Target, a Myb-like domain-containing protein from Phytophthora parasitica: MASPPSTRATRGRGRPRNQDVDAVAASWNDEDVRVLFELRYKTMATRFEGAKTSKQVNEAWSLVASQLCVNRVKVFTTTQCRAKMG

Starting antibody Fv: VH: QVQLQQSGPRLVRPSQTLSLTCAISGDSASITSSIWSWIRQSPSRGLEWLGRTNFFLYWVNDYAVSVKSRITVNPDTSRNQFTLQLNSVTPEDTALYYCARILKGPDILRVAFDYWGQGTLVTVSS VL: QSALTQPASVSGSPGQSITISCTGTSSDIGAYDFVSWYQQHPDKAPKVLLYEVSKRASGVSSRFSGSKSGNTASLTISGLQAEDQADYHCSSWTDDGHLVFGGGTKLTVL

Numbering runs sequentially along each chain. Every structure and outcome here is a computed prediction, with nothing measured at the bench.

At the start, heavy-chain CDR-H2 lies across the target's helical residues E31, R34, V35, E38 and L39 and reaches N71 and R72. CDR-H3 meets target Q67, V70 and N71, while the light chain covers V73 and V75 in the adjoining target loop.

## Mutant 1: heavy-chain R52D

R52D is predicted to lower affinity. In the parent sequence, this CDR-H2 arginine hydrogen-bonds to the backbone of target R72 and rests against V73. Aspartate might seem a better neighbor for the positive R72, but it may be too short to keep those contacts. The mutant has no reliable pose and is dropped.

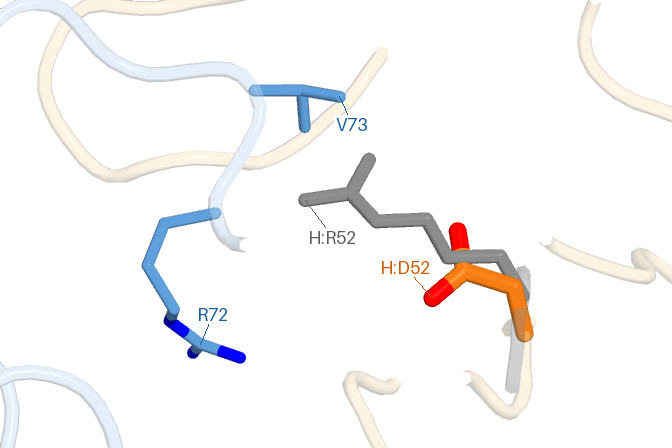
Heavy-chain R52D near target R72 and V73, with the old side chain gray, the new one orange and target residues blue. In every panel, a dashed line is a polar contact in that particular model; the text counts only contacts that most of the models share.

## Mutant 2: heavy-chain R110L + light-chain D96S

This pair is expected to bind more loosely than the parent sequence. Heavy-chain R110 has no lasting target contact, and light-chain D96 only grazes target K74. The mutant cannot be placed with confidence, and these sparse contacts do not explain the loss.

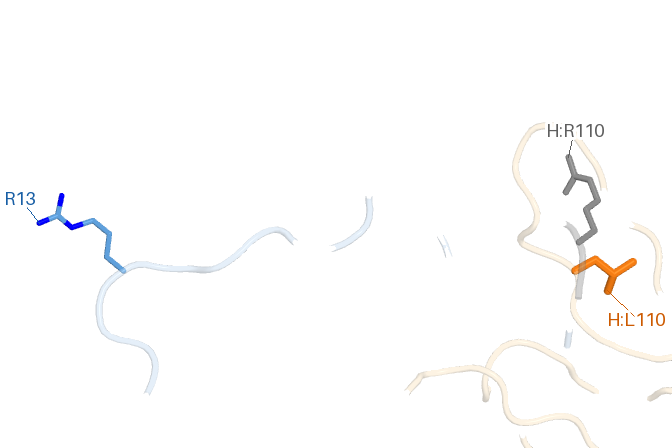
Heavy-chain R110L near target R13.

## Mutant 3: heavy-chain R110W

With R110W, predicted engagement fades, and no dependable pose emerges. Replacing this CDR-H3 arginine alone is costly despite its lack of steady contact. It may support the loop's shape, or tryptophan may be too bulky here.

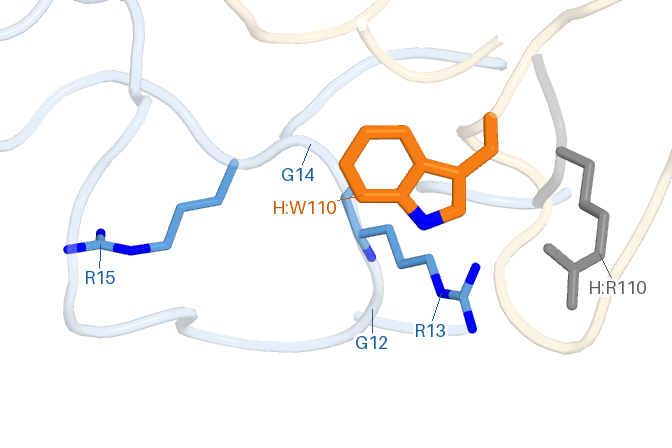
Heavy-chain R110W laid onto the parent's pose, near target G12, R13, G14 and R15.

## Mutant 4: heavy-chain F56Q + light-chain D33A

For modelled binding, this pair is detrimental. Heavy-chain F56 sits against target V35, L39 and N71, whereas light-chain D33 has no persistent partner. The new pose is uncertain. Trading an aromatic ring for a polar amide on a largely hydrophobic patch is the likelier cause, though neither replacement is isolated.

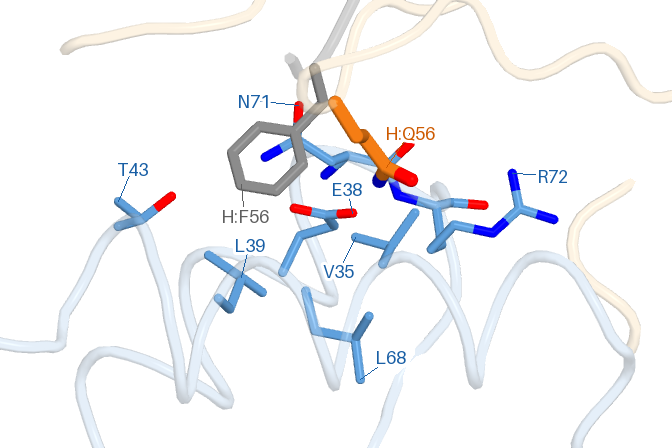
Heavy-chain F56Q laid onto the parent's pose, near target V35, L39 and N71.

## Mutant 5: heavy-chain D107S + light-chain Y32R

This mutant is computed to be affinity-lowering. Light-chain Y32 covers target V75, while heavy-chain D107 makes no stable contact. Charged arginine plausibly suits valine less well than a ring does, but with paired replacements and no trustworthy pose, the cause stays open.

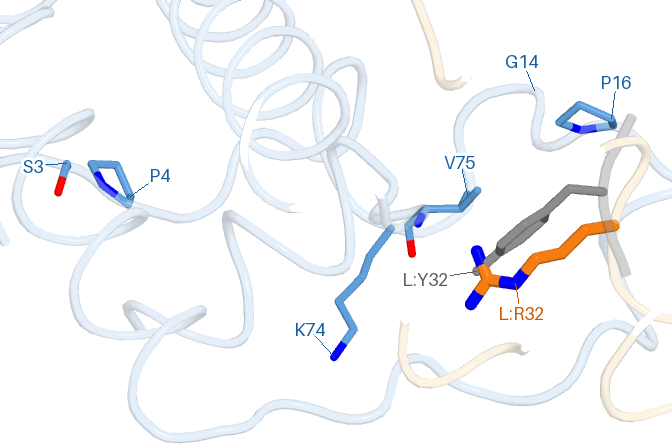
Light-chain Y32R near target P16, K74 and V75.

## Mutant 6: heavy-chain Y58T + light-chain W93L

The prediction flags this pair as probably tighter than the parent sequence. Heavy-chain Y58 leans on target R34, and threonine hydrogen-bonds to it instead. Light-chain L93 keeps the tryptophan's contact with target V73 as the pose shifts. The smaller hydrophobic side chain may fit that valine more comfortably, though either replacement could be responsible. Both are carried forward.

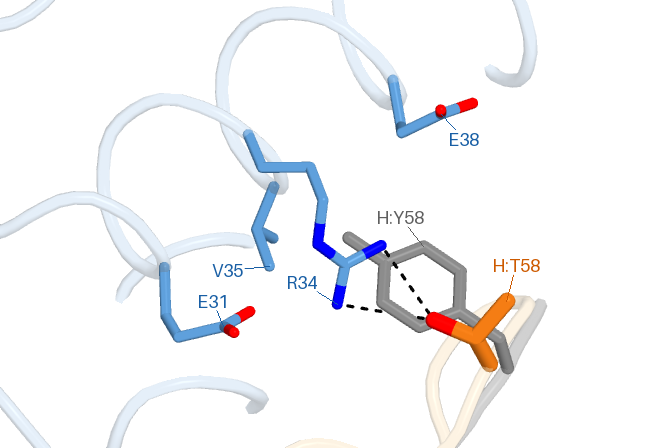
Heavy-chain Y58T near target E31, R34, V35 and E38.

## Mutant 7: heavy-chain W59D + light-chain Y32Q

This mutant's engagement is expected to weaken. Heavy-chain W59 only brushes target R34, while aspartate hydrogen-bonds to target N71 in a different pose. At light-chain position 32, the ring's contact with target V75 gives way to a faint touch on V73. The new bond apparently does not repay the rearrangement, and the parent sequence stays.

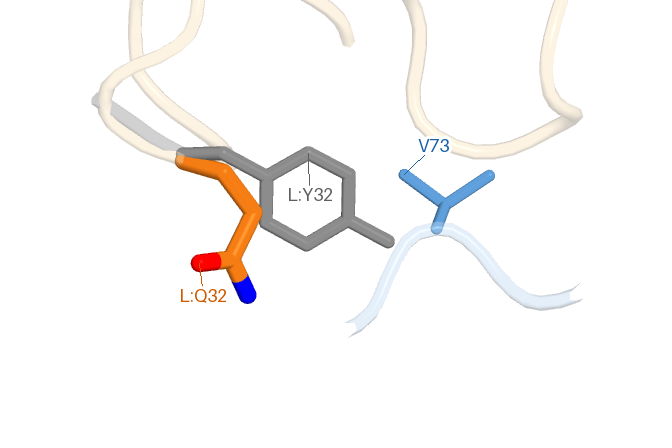
Light-chain Y32Q near target V73, with the parent laid onto the new pose.

## Mutant 8: light-chain D95T

For predicted binding, D95T is beneficial. This CDR-L3 aspartate just reaches target K74; threonine skims V24, S27 and K74 in a shifted pose. Such light contacts explain little, though a neutral side chain with a methyl group may better suit this mixed surface. T95 joins the parent sequence.

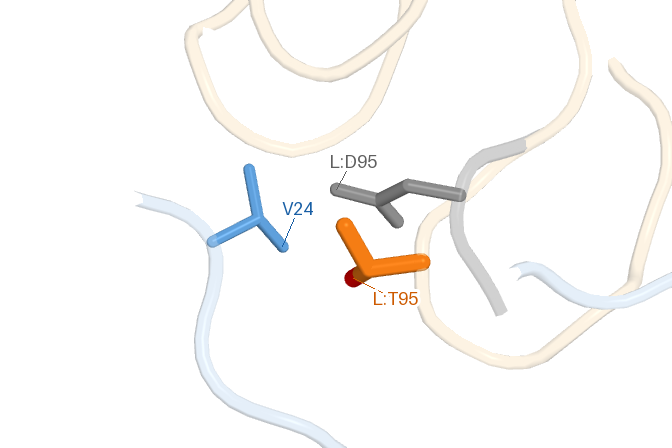
Light-chain D95T near target V24.

## Mutant 9: heavy-chain N54F + light-chain Y32F

This pair is predicted to lower affinity sharply. Heavy-chain N54 hydrogen-bonds to the backbone of target N71, which a phenylalanine side chain cannot do. Light-chain Y32, against target V75, loses only its hydroxyl. The heavy-chain replacement is therefore the stronger suspect, but it is not tested alone and no reliable pose results.

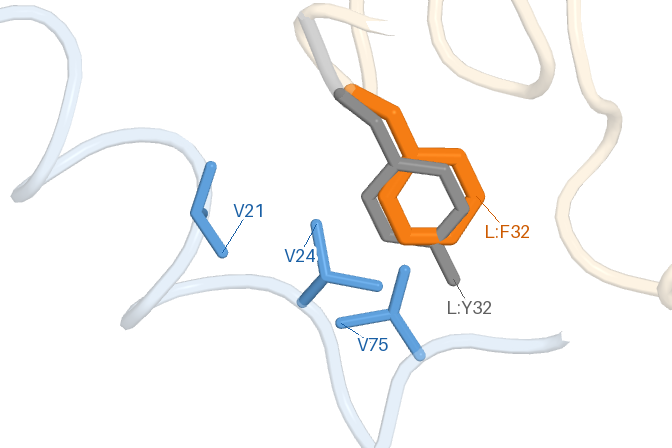
Light-chain Y32F laid onto the parent's pose, near target V21, V24 and V75.

## Mutant 10: heavy-chain R52V

In computed binding, R52V is probably indistinguishable from the parent sequence. Valine gives up the contacts with target R72 and V73, and heavy-chain D62 loses its salt bridge to R72. As the pose shifts, light-chain T95 settles against target V24. That contact, with relief of the repulsion between arginines, may offset the losses. R52 is retained.

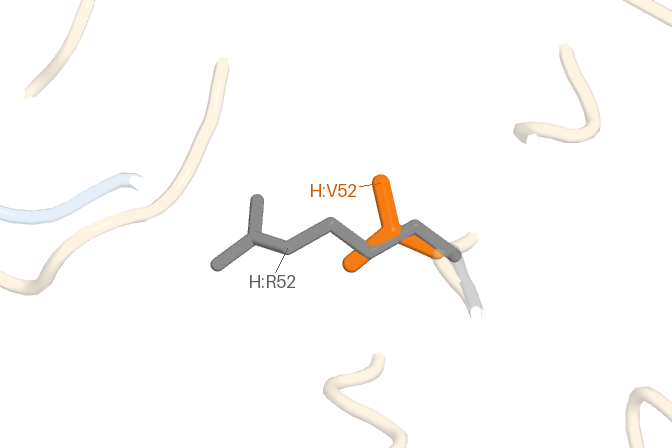
Heavy-chain R52V, with the parent laid onto the new pose and no target residue near enough to draw.

## Mutant 11: heavy-chain T58Y + light-chain D96Q

Modelled engagement intensifies with this pair. The restored heavy-chain Y58 both lies against target R34 and hydrogen-bonds to it, where threonine by now makes only glancing contact. Light-chain Q96 exchanges aspartate's slight touch on target K74 for a hydrogen bond to S27, perhaps through its longer reach. The heavy-chain D107 backbone also gains a hydrogen bond to target S66. Credit cannot be divided, and both replacements are kept.

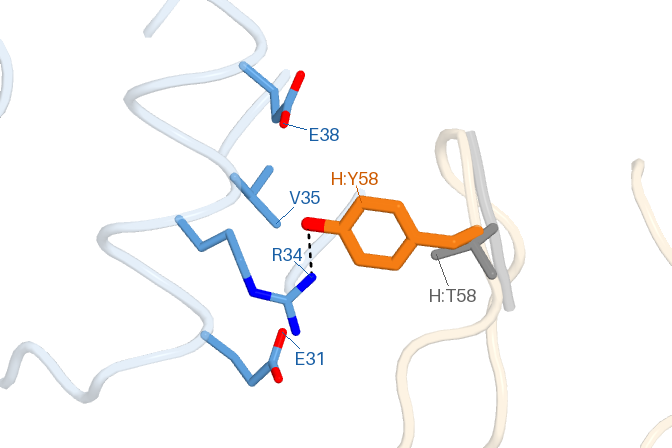
Heavy-chain T58Y near target E31, R34, V35 and E38.

## Mutant 12: light-chain D33Y + L93V

For expected binding, this pair is strongly detrimental. Light-chain Y33 meets target R15 where aspartate had no steady partner, and V93 still touches target V73. The pose shifts, adding contacts with target V70, V73 and K74. However, heavy-chain I35 leaves target V73, heavy-chain D107 leaves S66, and light-chain Y32 leaves V24. These losses may outweigh the gains, and neither replacement is kept.

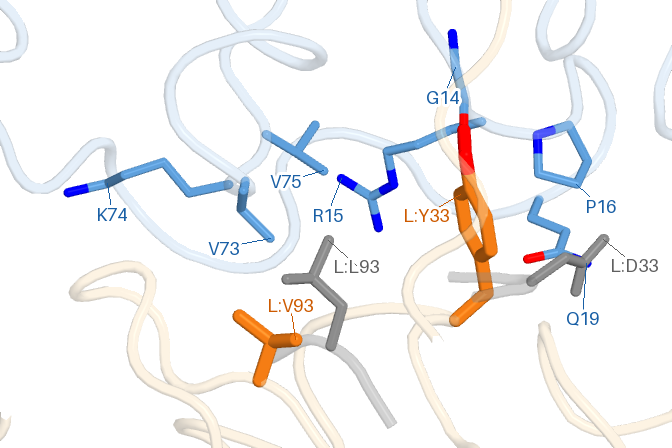
Light-chain D33Y + L93V near target R15, V73, K74 and V75.

## Mutant 13: heavy-chain F56V + light-chain G97W

This mutant is computed to lose much of its affinity, and it has no convincing pose. Valine probably cannot span target V35, L39 and N71 as heavy-chain F56 does. Light-chain G97 lies just within reach of target V73 and K74, where tryptophan could crowd the interface. Either might explain the drop.

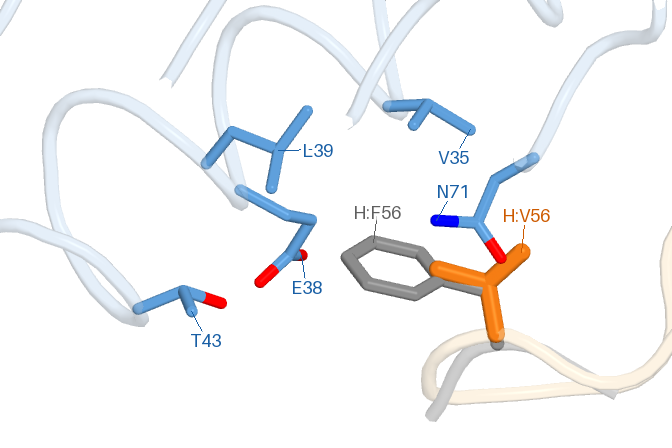
Heavy-chain F56V laid onto the parent's pose, near target V35, L39 and N71.

## Mutant 14: light-chain A31Y

A31Y is predicted to bind far more loosely than the parent sequence. Both side chains contact target V24, but the pose moves. Light-chain Y32 leaves V24 and gains a hydrogen bond to the target V75 backbone, light-chain F34 loses V75, and heavy-chain D107 loses target S66. The added bulk seems to push the antibody out of register.

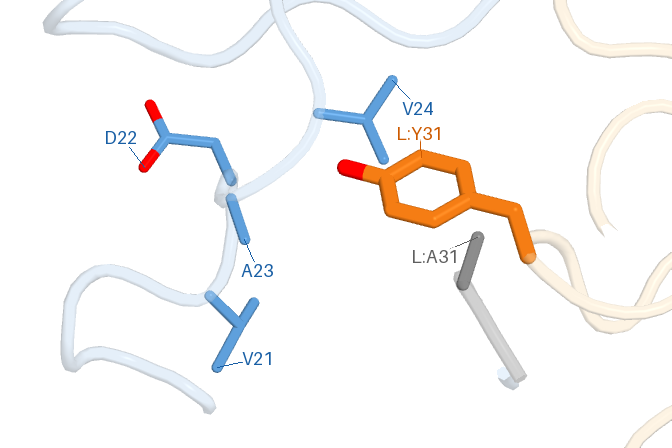
Light-chain A31Y near target V21, D22, A23 and V24.

## Mutant 15: heavy-chain R52M + light-chain G97E

Predicted engagement declines with this pair. Heavy-chain M52 lies against target R72 and V73 without arginine's hydrogen bond, and light-chain E97 loses glycine's faint contacts. In the shifted pose, heavy-chain V60 gains target V35, while heavy-chain K104 slips off target V70. Heavy-chain D62 hydrogen-bonds to target N29 but nears target D32, a possible source of repulsion. Neither replacement is isolated or kept.

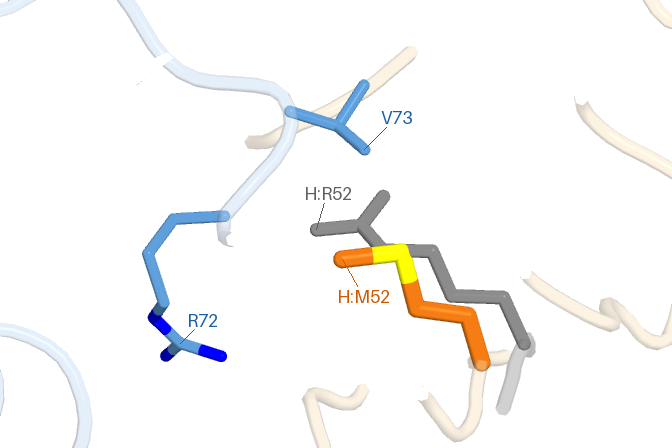
Heavy-chain R52M near target R72 and V73.

## The best design and what the target favors

Mutant 11 is the best overall, predicted to bind far better than the start. It carries light-chain W93L + D95T + D96Q, with the heavy chain back at its starting sequence.

Final design: VH: QVQLQQSGPRLVRPSQTLSLTCAISGDSASITSSIWSWIRQSPSRGLEWLGRTNFFLYWVNDYAVSVKSRITVNPDTSRNQFTLQLNSVTPEDTALYYCARILKGPDILRVAFDYWGQGTLVTVSS VL: QSALTQPASVSGSPGQSITISCTGTSSDIGAYDFVSWYQQHPDKAPKVLLYEVSKRASGVSSRFSGSKSGNTASLTISGLQAEDQADYHCSSLTTQGHLVFGGGTKLTVL

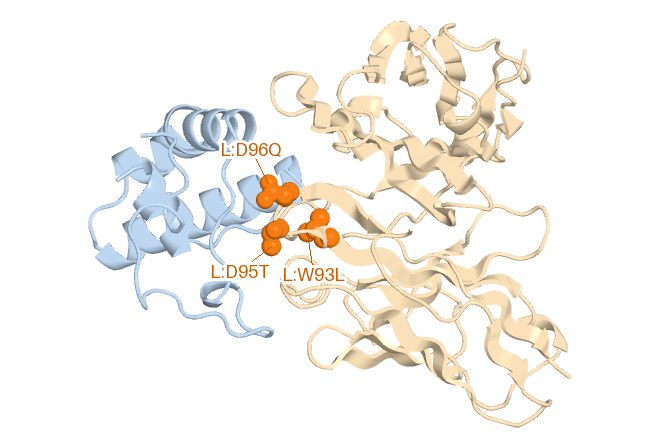
The final complex, with the target pale blue, the antibody pale orange and side chains that differ from the start as orange spheres.

On the target's helices, the predictions favor aromatic heavy-chain side chains: F56 over target V35 and L39, and Y58 against target R34, though threonine also serves at 58. Polar heavy-chain N54 and K104 supply hydrogen bonds to target N71. Heavy-chain R52 and D62 hold target R72, and position 52 tolerates valine in one background but not aspartate in another.

On the target's loops, they favor light-chain leucine at 93 against target V73, rings at 32 and 34 over target V75, a small residue at 31 beside target V24, and neutral polar residues at 95 and 96 near target S27.

They disfavor tyrosine at light-chain 31 and tryptophan at heavy-chain 110. Paired replacements also argue, less certainly, against removing the rings of heavy-chain F56 or light-chain Y32, giving up heavy-chain N54, or enlarging light-chain G97.